The target is a class I SAM-dependent methyltransferase from Campylobacter.

Target sequence: MRRNGGGRLILLNNKNKSLKDIIGGTKVDAILSWGVLHLFTPNIVVNLLSEFKNHLNKNGKILVNFRTQNDSLKNDAINLEPNVYKVTKESHKDLLYTFYTLDMIKDLFEKADLKISSIDKETFSQNNGDIQNEFYITEAVHNS

Starting nanobody (VHH), numbered sequentially along the chain: EVQLVESGGGLVQAGGSLRLSCVASGIDIDYSIMAWYRQPPGNERDWVATIFLDATSYADSVKGRFTVSRDNAKNTLYLQMNSLEPEDTATYYCWDFFNDIWGQGTLVTVSS

Predicted structure:
């Protein structure tokens, strides 16, 4: 099955157990969420991060990305609320996207009671340059 | 094989309610991003609602009237539609974000 250019959620633990084990209270060593969190408003993302934290082992890591204000999908998007847009590019199915600043990201993790260990920025092109993706890549851990 | 099958559509008068179902097979919806879309007659497909874990998101046109939910034991996605209006008339589709799989749709007609 070919995956589209959208997001993924990959949950890793030292036993390679399925996502169903998390519902049963099993915690994981790493949570990777790629191309997912921008599909939700910031308040909803706080709740998602809190859920990730609750399933994360003591020394575990969360690695997530957020679309920045410079992401090209914003260029043709229709603003609905501050930082929340309806993306009209054909391949993105008119989904709601939130585009983030660094201050917005710091606020999310503070509200979720998580410690940011790093924020990096990644830019890459798709579709012969038609789409210029820009993401903040954020690593977080439990607060001590 | 991944399949999504919608049901529960039909004819309803304005102000009425319907609950749509989307039964999934070949995937586990517990940890997917699932969405409802609708296509009004002669128009493009419009986003309605998204669910991921316990997080939900709604189009402004349905907020407060529609509720997306799921039953993980039945691997089924639901859309509870209340206070229906003629403008809600559409074919409703469920969609799995990660696999990019659509159901075949279920028709909802809201009469005045």
């Amino acid at each position: 099955m070919r995956r589209n250019g959208g997001g993924r959620l990959i949950l890793l633990n030292n036993k390679n157990k399925s996502l169903k084990d998390i519902i049963g209270g099993t915690k994981v060593d790493a949570i990777l969420s790629w191309g997912v969190l921008h599909l939700f408003t910031p308040n909803i993302v706080v709740n998602l991060l809190s859920e990730f934290k609750n399933h994360l082992n003591k020394n575990g890591k969360i690695l997530v990305n957020f679309r920045t204000q410079n992401d090209s999908l914003k260029n043709d998007a229709i603003n609905l609320e501050p930082n929340v847009y309806k993306v009209t590019k054909e391949s993105h199915k008119d989904l709601l996207y939130t585009f983030y600043t660094l201050d917005m990201i710091k606020d999310l993790f503070e509200k979720a009671d998580l410690k940011i260990s790093s924020i990096d920025k990644e830019t890459f092109s798709q579709n012969n340059g038609d789409i210029q993706n820009e993401f903040y890549i954020t690593e977080a851990v439990h607060n001590s | 094989e991944v399949q999504l099958v919608e049901s529960g559509g039909g004819l309803v008068q304005a102000g009425g309610s319907l609950r749509l179902s989307c039964v999934a097979s070949g995937i586990d919806i517990d940890y997917s991003i699932m969405a409802w879309y609708r296509q009004p007659p002669g128009n493009e497909r419009d986003w309605v609602a998204t669910i991921f874990l316990d997080a939900t998101s709604y189009a402004d046109s349905v907020k407060g009237r529609f509720t997306v939910s799921r039953d993980n034991a039945k691997n089924t996605l639901y859309l509870q539609m209340n206070s229906l209006e003629p403008e809600d008339t559409a074919t409703y589709y469920c969609w799995d974000f990660f696999n990019d799989i659509w159901g075949q749709g279920t028709l909802v007609t809201v009469s005045s």

Structures and binding outcomes alike are computer predictions here, not measurements.

## Trial 1: I29->L

The binder's I29, in CDR1, becomes leucine. The starting design has no reliable placement on the target, so the isoleucine has no known partners. In the I29->L variant, predicted recognition of the target is about equal to that of the start, which remains the running best. L29 makes no lasting contact, so reshaping this side chain probably offers the target nothing new.

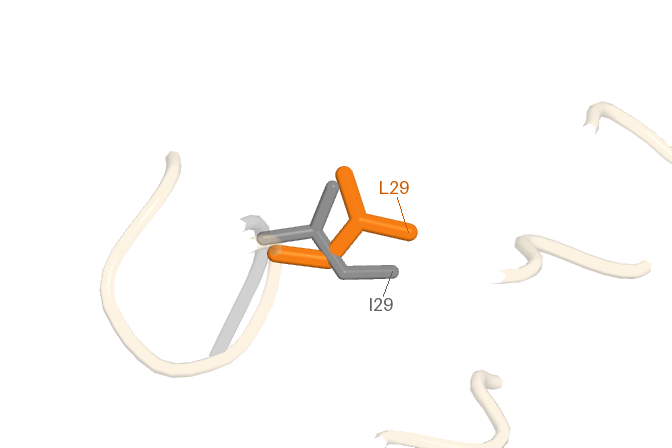
I29->L, with the old side chain in gray and the new one in orange; target residues, blue in close-ups, are too distant to appear here. Dashes in these pictures mark polar contacts in a single prediction; the text counts only contacts that most of the models share.

## Trial 2: D28->L

This mutation replaces an acidic CDR1 residue, also without assignable contacts, with a hydrophobic one. Edited by D28->L, the binder is expected to bind the target less strongly, so D28 stays. The variant has no dependable pose either, which leaves the loss unexplained.

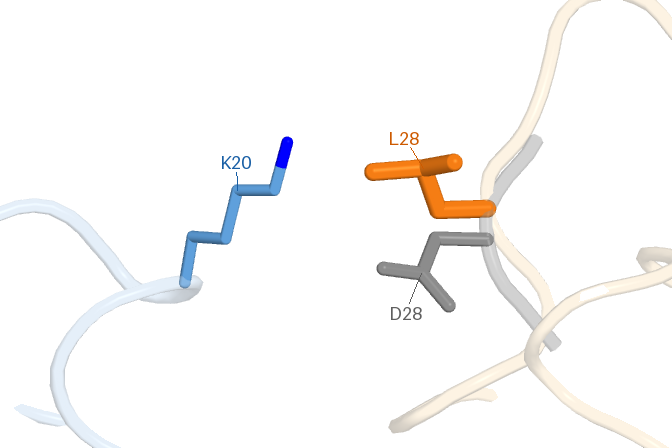
The binder's D28->L mutation with target residue K20.

## Trial 3: S57->W and D100->Q

S57 in CDR2 becomes a bulky aromatic, while D100 in CDR3 trades its charge for an amide. Neither has established partners in the starting design. As a result of the pair, predicted affinity toward the target falls, and both are dropped. With the placement still uncertain, the added bulk and the lost charge cannot be judged separately.

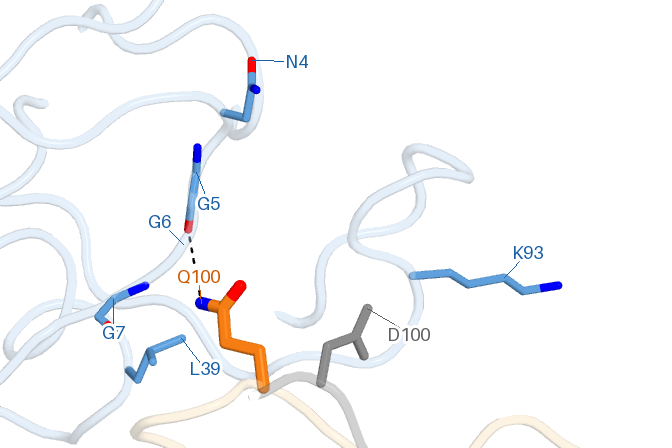
The binder's D100->Q mutation with target residues including N4, L39 and K93.

## Trial 4: D54->T

D54 in CDR2, whose contacts are likewise undefined, becomes threonine, a neutral residue with a hydroxyl and a methyl group. Carrying D54->T, the binder is now predicted to bind the target more readily, and this becomes the running best.

The complex takes on a definite pose, with T54 hydrogen bonding to the target's E51 and resting against it. The likely reason is charge: aspartate would repel that glutamate, whereas a hydroxyl can donate a hydrogen bond to it.

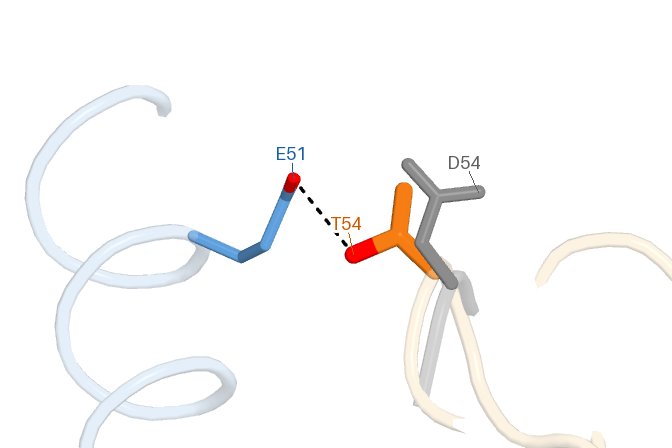
The binder's D54->T mutation with target residue E51.

## Trial 5: A55->M, W95->N and F98->E

In the running best, the binder's A55 sits against target L48. In CDR3, W95 lies on target K93 and L95, and F98 covers target G7, R8 and V36. Swapped in together, A55->M, W95->N and F98->E impair predicted binding and are discarded.

The variant no longer docks convincingly. Replacing aromatic rings with smaller polar groups plausibly strips away useful packing, though the longer methionine could also be responsible.

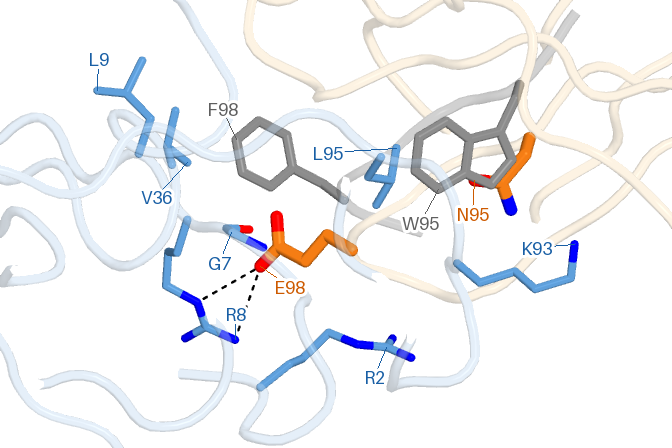
The binder's F98->E and W95->N mutations with target residues including R8, V36, K93 and L95.

## Trial 6: D30->T

The binder's D30, in CDR1, only grazes target I23. With D30->T, the modelled complex seems about as tightly bound, and the running best is unchanged. T30 finds no steady partner. This is the same substitution as at position 54, but here there is apparently no repulsion to relieve or hydrogen bond to gain.

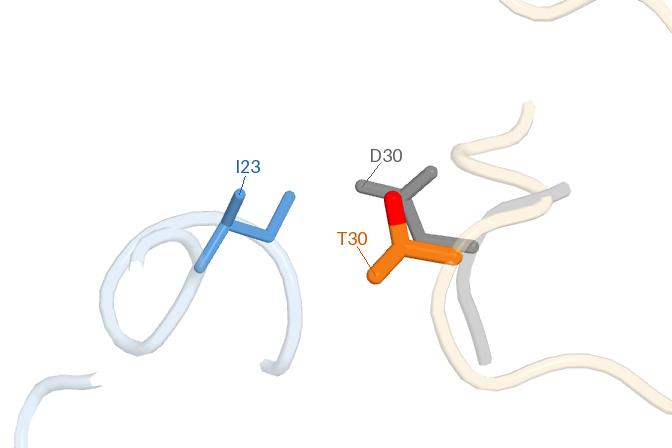
The binder's D30->T mutation with target residue I23.

## Trial 7: F52->K

The binder's F52, in CDR2, nestles among target L9, V36, F40 and L48. In the F52->K variant, predicted recognition of the target is far poorer than in the running best, so the phenylalanine stays.

No reliable pose remains. Those target side chains are all hydrophobic, and a lysine among them would probably have to shed its water with nothing to compensate its charge.

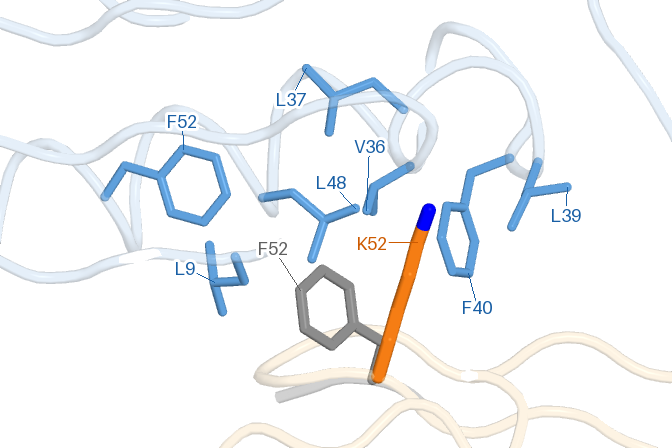
The binder's F52->K mutation, laid onto the earlier pose, with target residues including L9, V36, F40 and L48.

## Trial 8: A55->W and N99->Y

Large aromatics replace the binder's A55, which touches target L48, and N99, a CDR3 residue with no consistent contact. Edited this way, the binder is predicted to bind much less strongly, and neither mutation is kept.

Its placement becomes uncertain. Tryptophan may simply be too big for the space alanine occupies, although an effect of Y99 cannot be excluded.

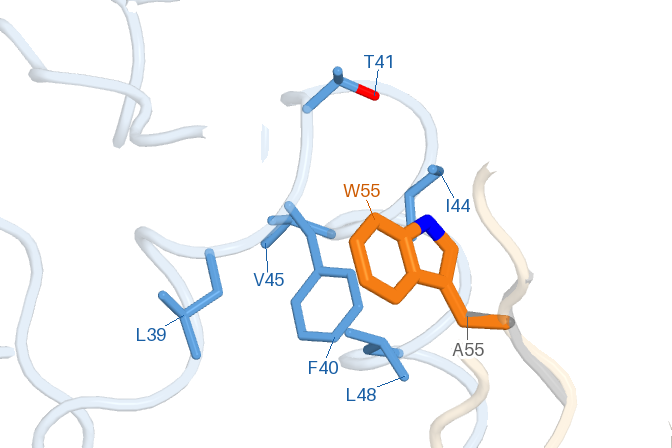
The binder's A55->W mutation, laid onto the earlier pose, with target residues including F40, I44 and L48.

## Trial 9: I33->N, T50->Y and F52->N

These binder positions share a target patch: I33 in CDR1 contacts V36 and F40, T50 in CDR2 contacts F40, and the binder's F52 reaches both, along with L9 and L48. As a result of the three mutations, a great deal of predicted affinity is lost, and the running best stands.

The variant has no settled pose. Asparagine's amide is a poor match for a greasy surface, and tyrosine may crowd target F40, but their shares of the loss are unknown.

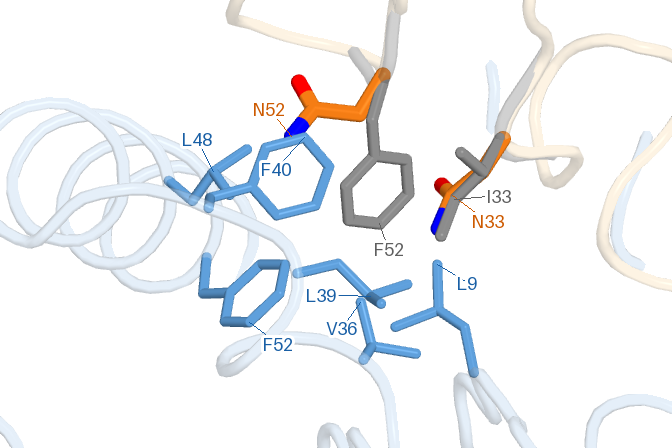
The binder's F52->N and I33->N mutations, laid onto the earlier pose, with target residues including L9, V36, F40 and L48.

## Trial 10: D30->E and D100->S

The binder's D30, which brushes target I23, grows by a methylene, while D100, which forms a salt bridge with target K93, becomes serine. With both mutations, the binder is predicted to bind far less readily, so both aspartates stay.

No trustworthy contacts emerge. Losing the salt bridge is the likelier cause, since position 30 has already tolerated threonine, but D100->S is not tested alone.

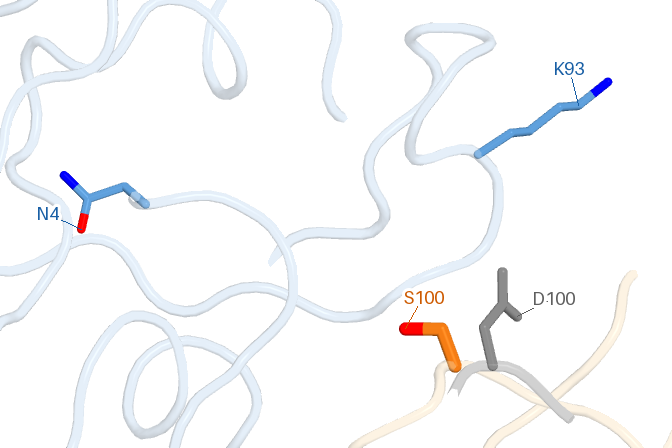
The binder's D100->S mutation with target residues N4 and K93.

## Trial 11: F52->L

Leucine replaces the binder's F52 ring amid target L9, V36, F40 and L48. Swapped into the running best, F52->L impairs predicted binding and is not kept.

The pose again becomes unreliable, though the penalty is smaller than with lysine. Hydrophobicity alone seems insufficient here: the broad, flat ring probably spans the patch in a way leucine cannot.

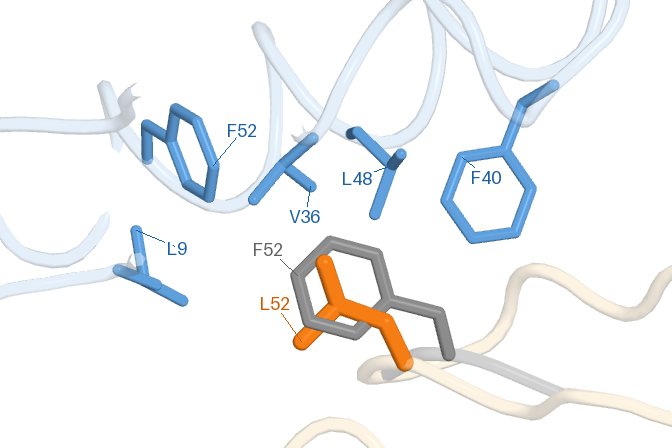
The binder's F52->L mutation with the target's L9, V36, F40, L48 and its own F52.

## Trial 12: Y31->F, T54->S and T56->Y

The binder's Y31, in CDR1, leans on target L19 and I23. In CDR2, T54 hydrogen bonds to and packs against target E51, and T56 skims target I44. With Y31->F, T54->S and T56->Y, the computed complex seems about as tightly bound, and none is carried forward.

F31 contacts target L9, L11, I22 and I23, S54 keeps the hydrogen bond without the packing, and Y56 still only skims I44. Unless opposing effects cancel, this suggests that threonine's methyl at position 54 is dispensable.

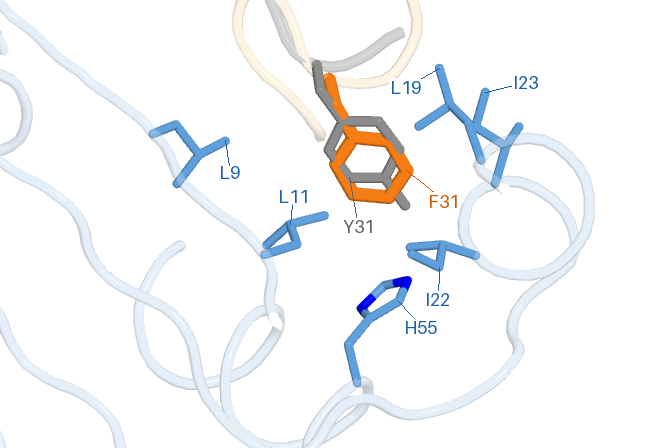
The binder's Y31->F mutation with target residues including L9, L11, L19, I22 and I23.

## Trial 13: Y31->I and D100->S

Isoleucine replaces the binder's Y31 beside target L19 and I23, and serine replaces D100, the salt-bridge partner of target K93. In this variant, predicted recognition is far poorer than in the running best, and both mutations are set aside.

The binder cannot be placed with confidence. Both variants containing D100->S fare very badly, which points toward the lost charge pair, although I31 may contribute.

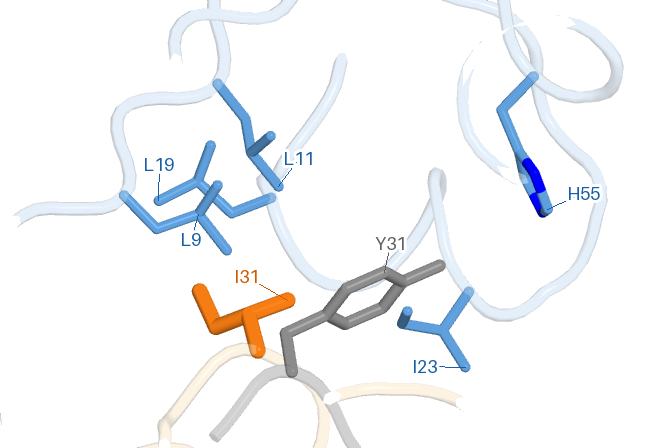
The binder's Y31->I mutation with target residues including L9, L11, L19 and I23.

## Trial 14: S57->G

This removes the side chain of the binder's S57, which makes only glancing contact with target I44. Edited by S57->G, the binder is expected to bind less strongly, so serine stays.

G57 keeps that marginal contact, and the framework even gains a salt bridge from D46 to target K86 and packing from W102 onto target L95. The contacts do not explain the loss; one possibility is that glycine makes CDR2 too flexible.

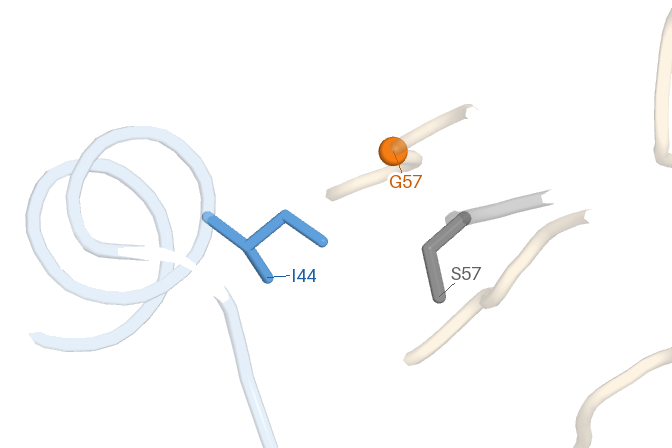
The binder's S57->G mutation with target residue I44.

## Trial 15: I33->V and F98->Y

The binder's I33, against target V36 and F40, is shortened by a carbon. F98, against target G7, R8 and V36, acquires a hydroxyl. As a result of I33->V and F98->Y, a great deal of predicted affinity is gained, and both enter the running best.

V33 contacts target G7, V36 and L39, and its backbone hydrogen bonds to that of G7. Y98 lies on target G6 and R8. Elsewhere, the binder's Y31 leaves target I23 and forms a backbone-to-backbone hydrogen bond with target L9, while binder W47 and L53 pick up target L95 and L9, respectively.

CDR1 now appears to pair with the target strand running from G7 to L9. The smaller valine may allow a closer approach, and tyrosine may suit the polar surroundings of R8, but the credit belongs to the pair.

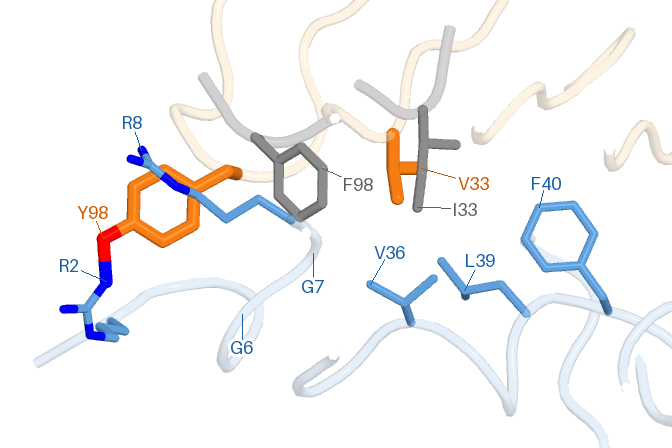
The binder's F98->Y and I33->V mutations with target residues including G6, G7, R8, V36 and L39.

## Trial 16: Y31->G, S32->L and I51->N

Besides its backbone bond, the binder's Y31 now packs against target L9, L11 and L19. Its neighbour S32 hardly reaches target G7, and I51 in CDR2 just brushes target F40. Carrying Y31->G, S32->L and I51->N, the binder is predicted to bind more readily, and all three join the running best.

G31 gives up the packing but retains the bond to target L9, which needs no side chain. L32 rests on target R8, and N51 remains marginal to F40. Leucine lying along the arginine's aliphatic stem could reinforce the strand pairing, and glycine might ease the loop into place, though no mutation is isolated.

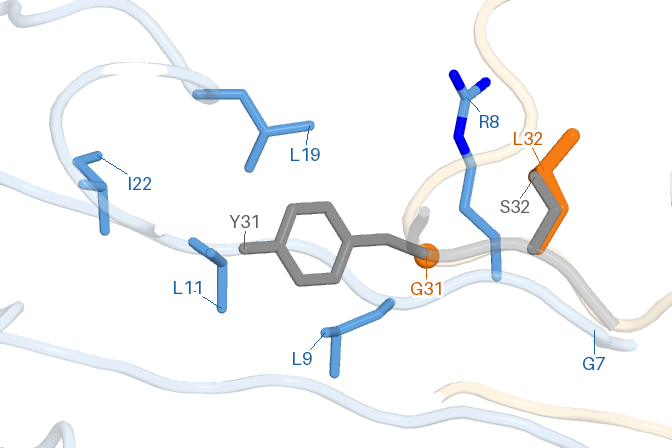
The binder's Y31->G and S32->L mutations with target residues including G7, R8, L9, L11 and L19.

## Trial 17: F97->N

The binder's F97, in CDR3, makes a backbone hydrogen bond to target N4 and contacts target N4, G6, G7, L39 and L95. Swapped into the running best, F97->N does not appreciably alter predicted binding, and F97 is retained.

N97 touches target G6 and hydrogen bonds to the backbone of G7. Meanwhile, binder V33 loses its backbone bond to G7, and binder W47 loses target L95. The new polar contact may compensate, but the contacts do not fully explain such tolerance.

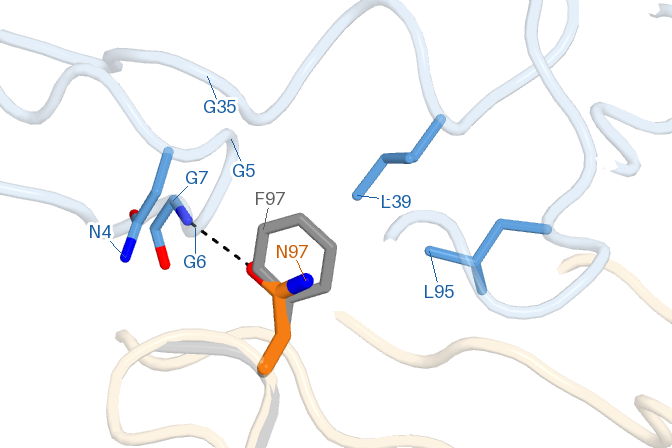
The binder's F97->N mutation with target residues including N4, G6, G7, L39 and L95.

## Trial 18: D30->Y, L32->Y and A55->T

The binder's D30 lightly touches target L19 and I23, L32 rests on target R8, and A55 sits against target F40 and L48. With all three enlarged, the modelled complex seems much more loosely bound, and the mutations are rejected.

Y30 packs against target I23, T55 adds target I44, and binder Y98 gains packing and a hydrogen bond with target R3. Y32, however, only grazes target G7 and R8. A poorer fit along that strand, or crowding at position 55, may outweigh the added contacts.

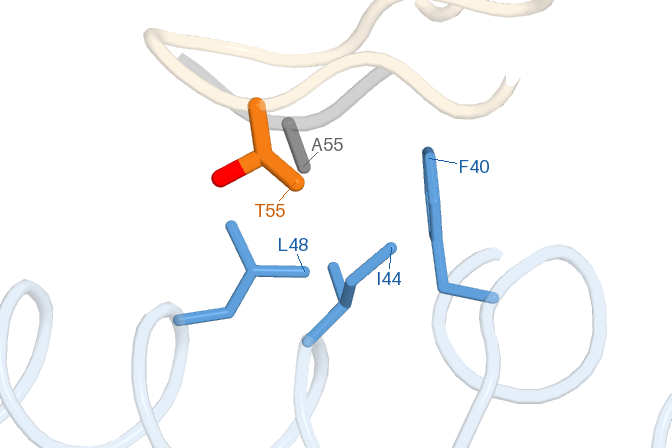
The binder's A55->T mutation with target residues F40, I44 and L48.

## The best design and what the target favors

The overall best comes from trial 16 and carries Y31->G, S32->L, I33->V, I51->N, D54->T and F98->Y. It is predicted to bind far better than the start, with a confidently modelled interface.

Final sequence: EVQLVESGGGLVQAGGSLRLSCVASGIDIDGLVMAWYRQPPGNERDWVATNFLTATSYADSVKGRFTVSRDNAKNTLYLQMNSLEPEDTATYYCWDFYNDIWGQGTLVTVSS

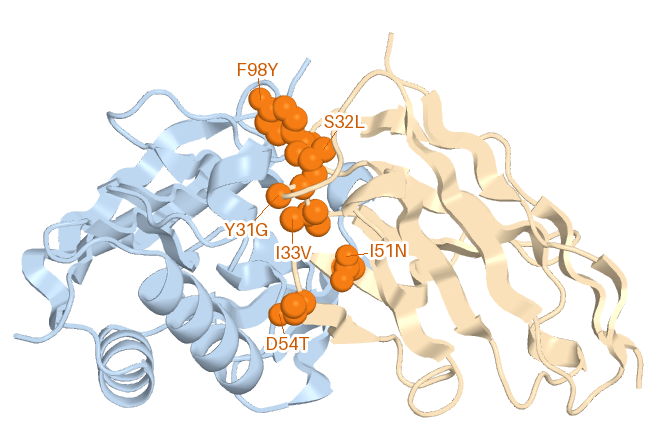
The whole final complex, with the target in pale blue, the binder in pale orange and side chains that differ from the start as orange spheres.

The predictions favor a binder that covers the target's hydrophobic patch around L9, V36, F40 and L48. Phenylalanine at binder position 52 has the clearest support, since both lysine and leucine do worse as single mutations. Binder T50, L53, A55 and S57 complete the packing.

They also favor a CDR1 whose backbone pairs with the target's G7 to L9 strand, here with glycine at 31, leucine at 32 and valine at 33, while Y98 in CDR3 joins L32 on target R8. The binder's aromatic Y37, W47, W95 and W102 cover the target's K93 to L96 segment. Binder F97 makes broad contact, yet asparagine does about as well.

At binder position 54, a neutral hydroxyl residue is preferred to aspartate, and at 100 aspartate is the safer choice, although their earlier contacts with target E51 and K93 are not evident in the final interface. The predictions argue against polar or smaller residues at 52 and glycine at 57. More tentatively, because the mutations come in combinations, they also argue against extra bulk at 32, 50 or 55 and against replacing 33, 95 or 98 with small polar or acidic residues.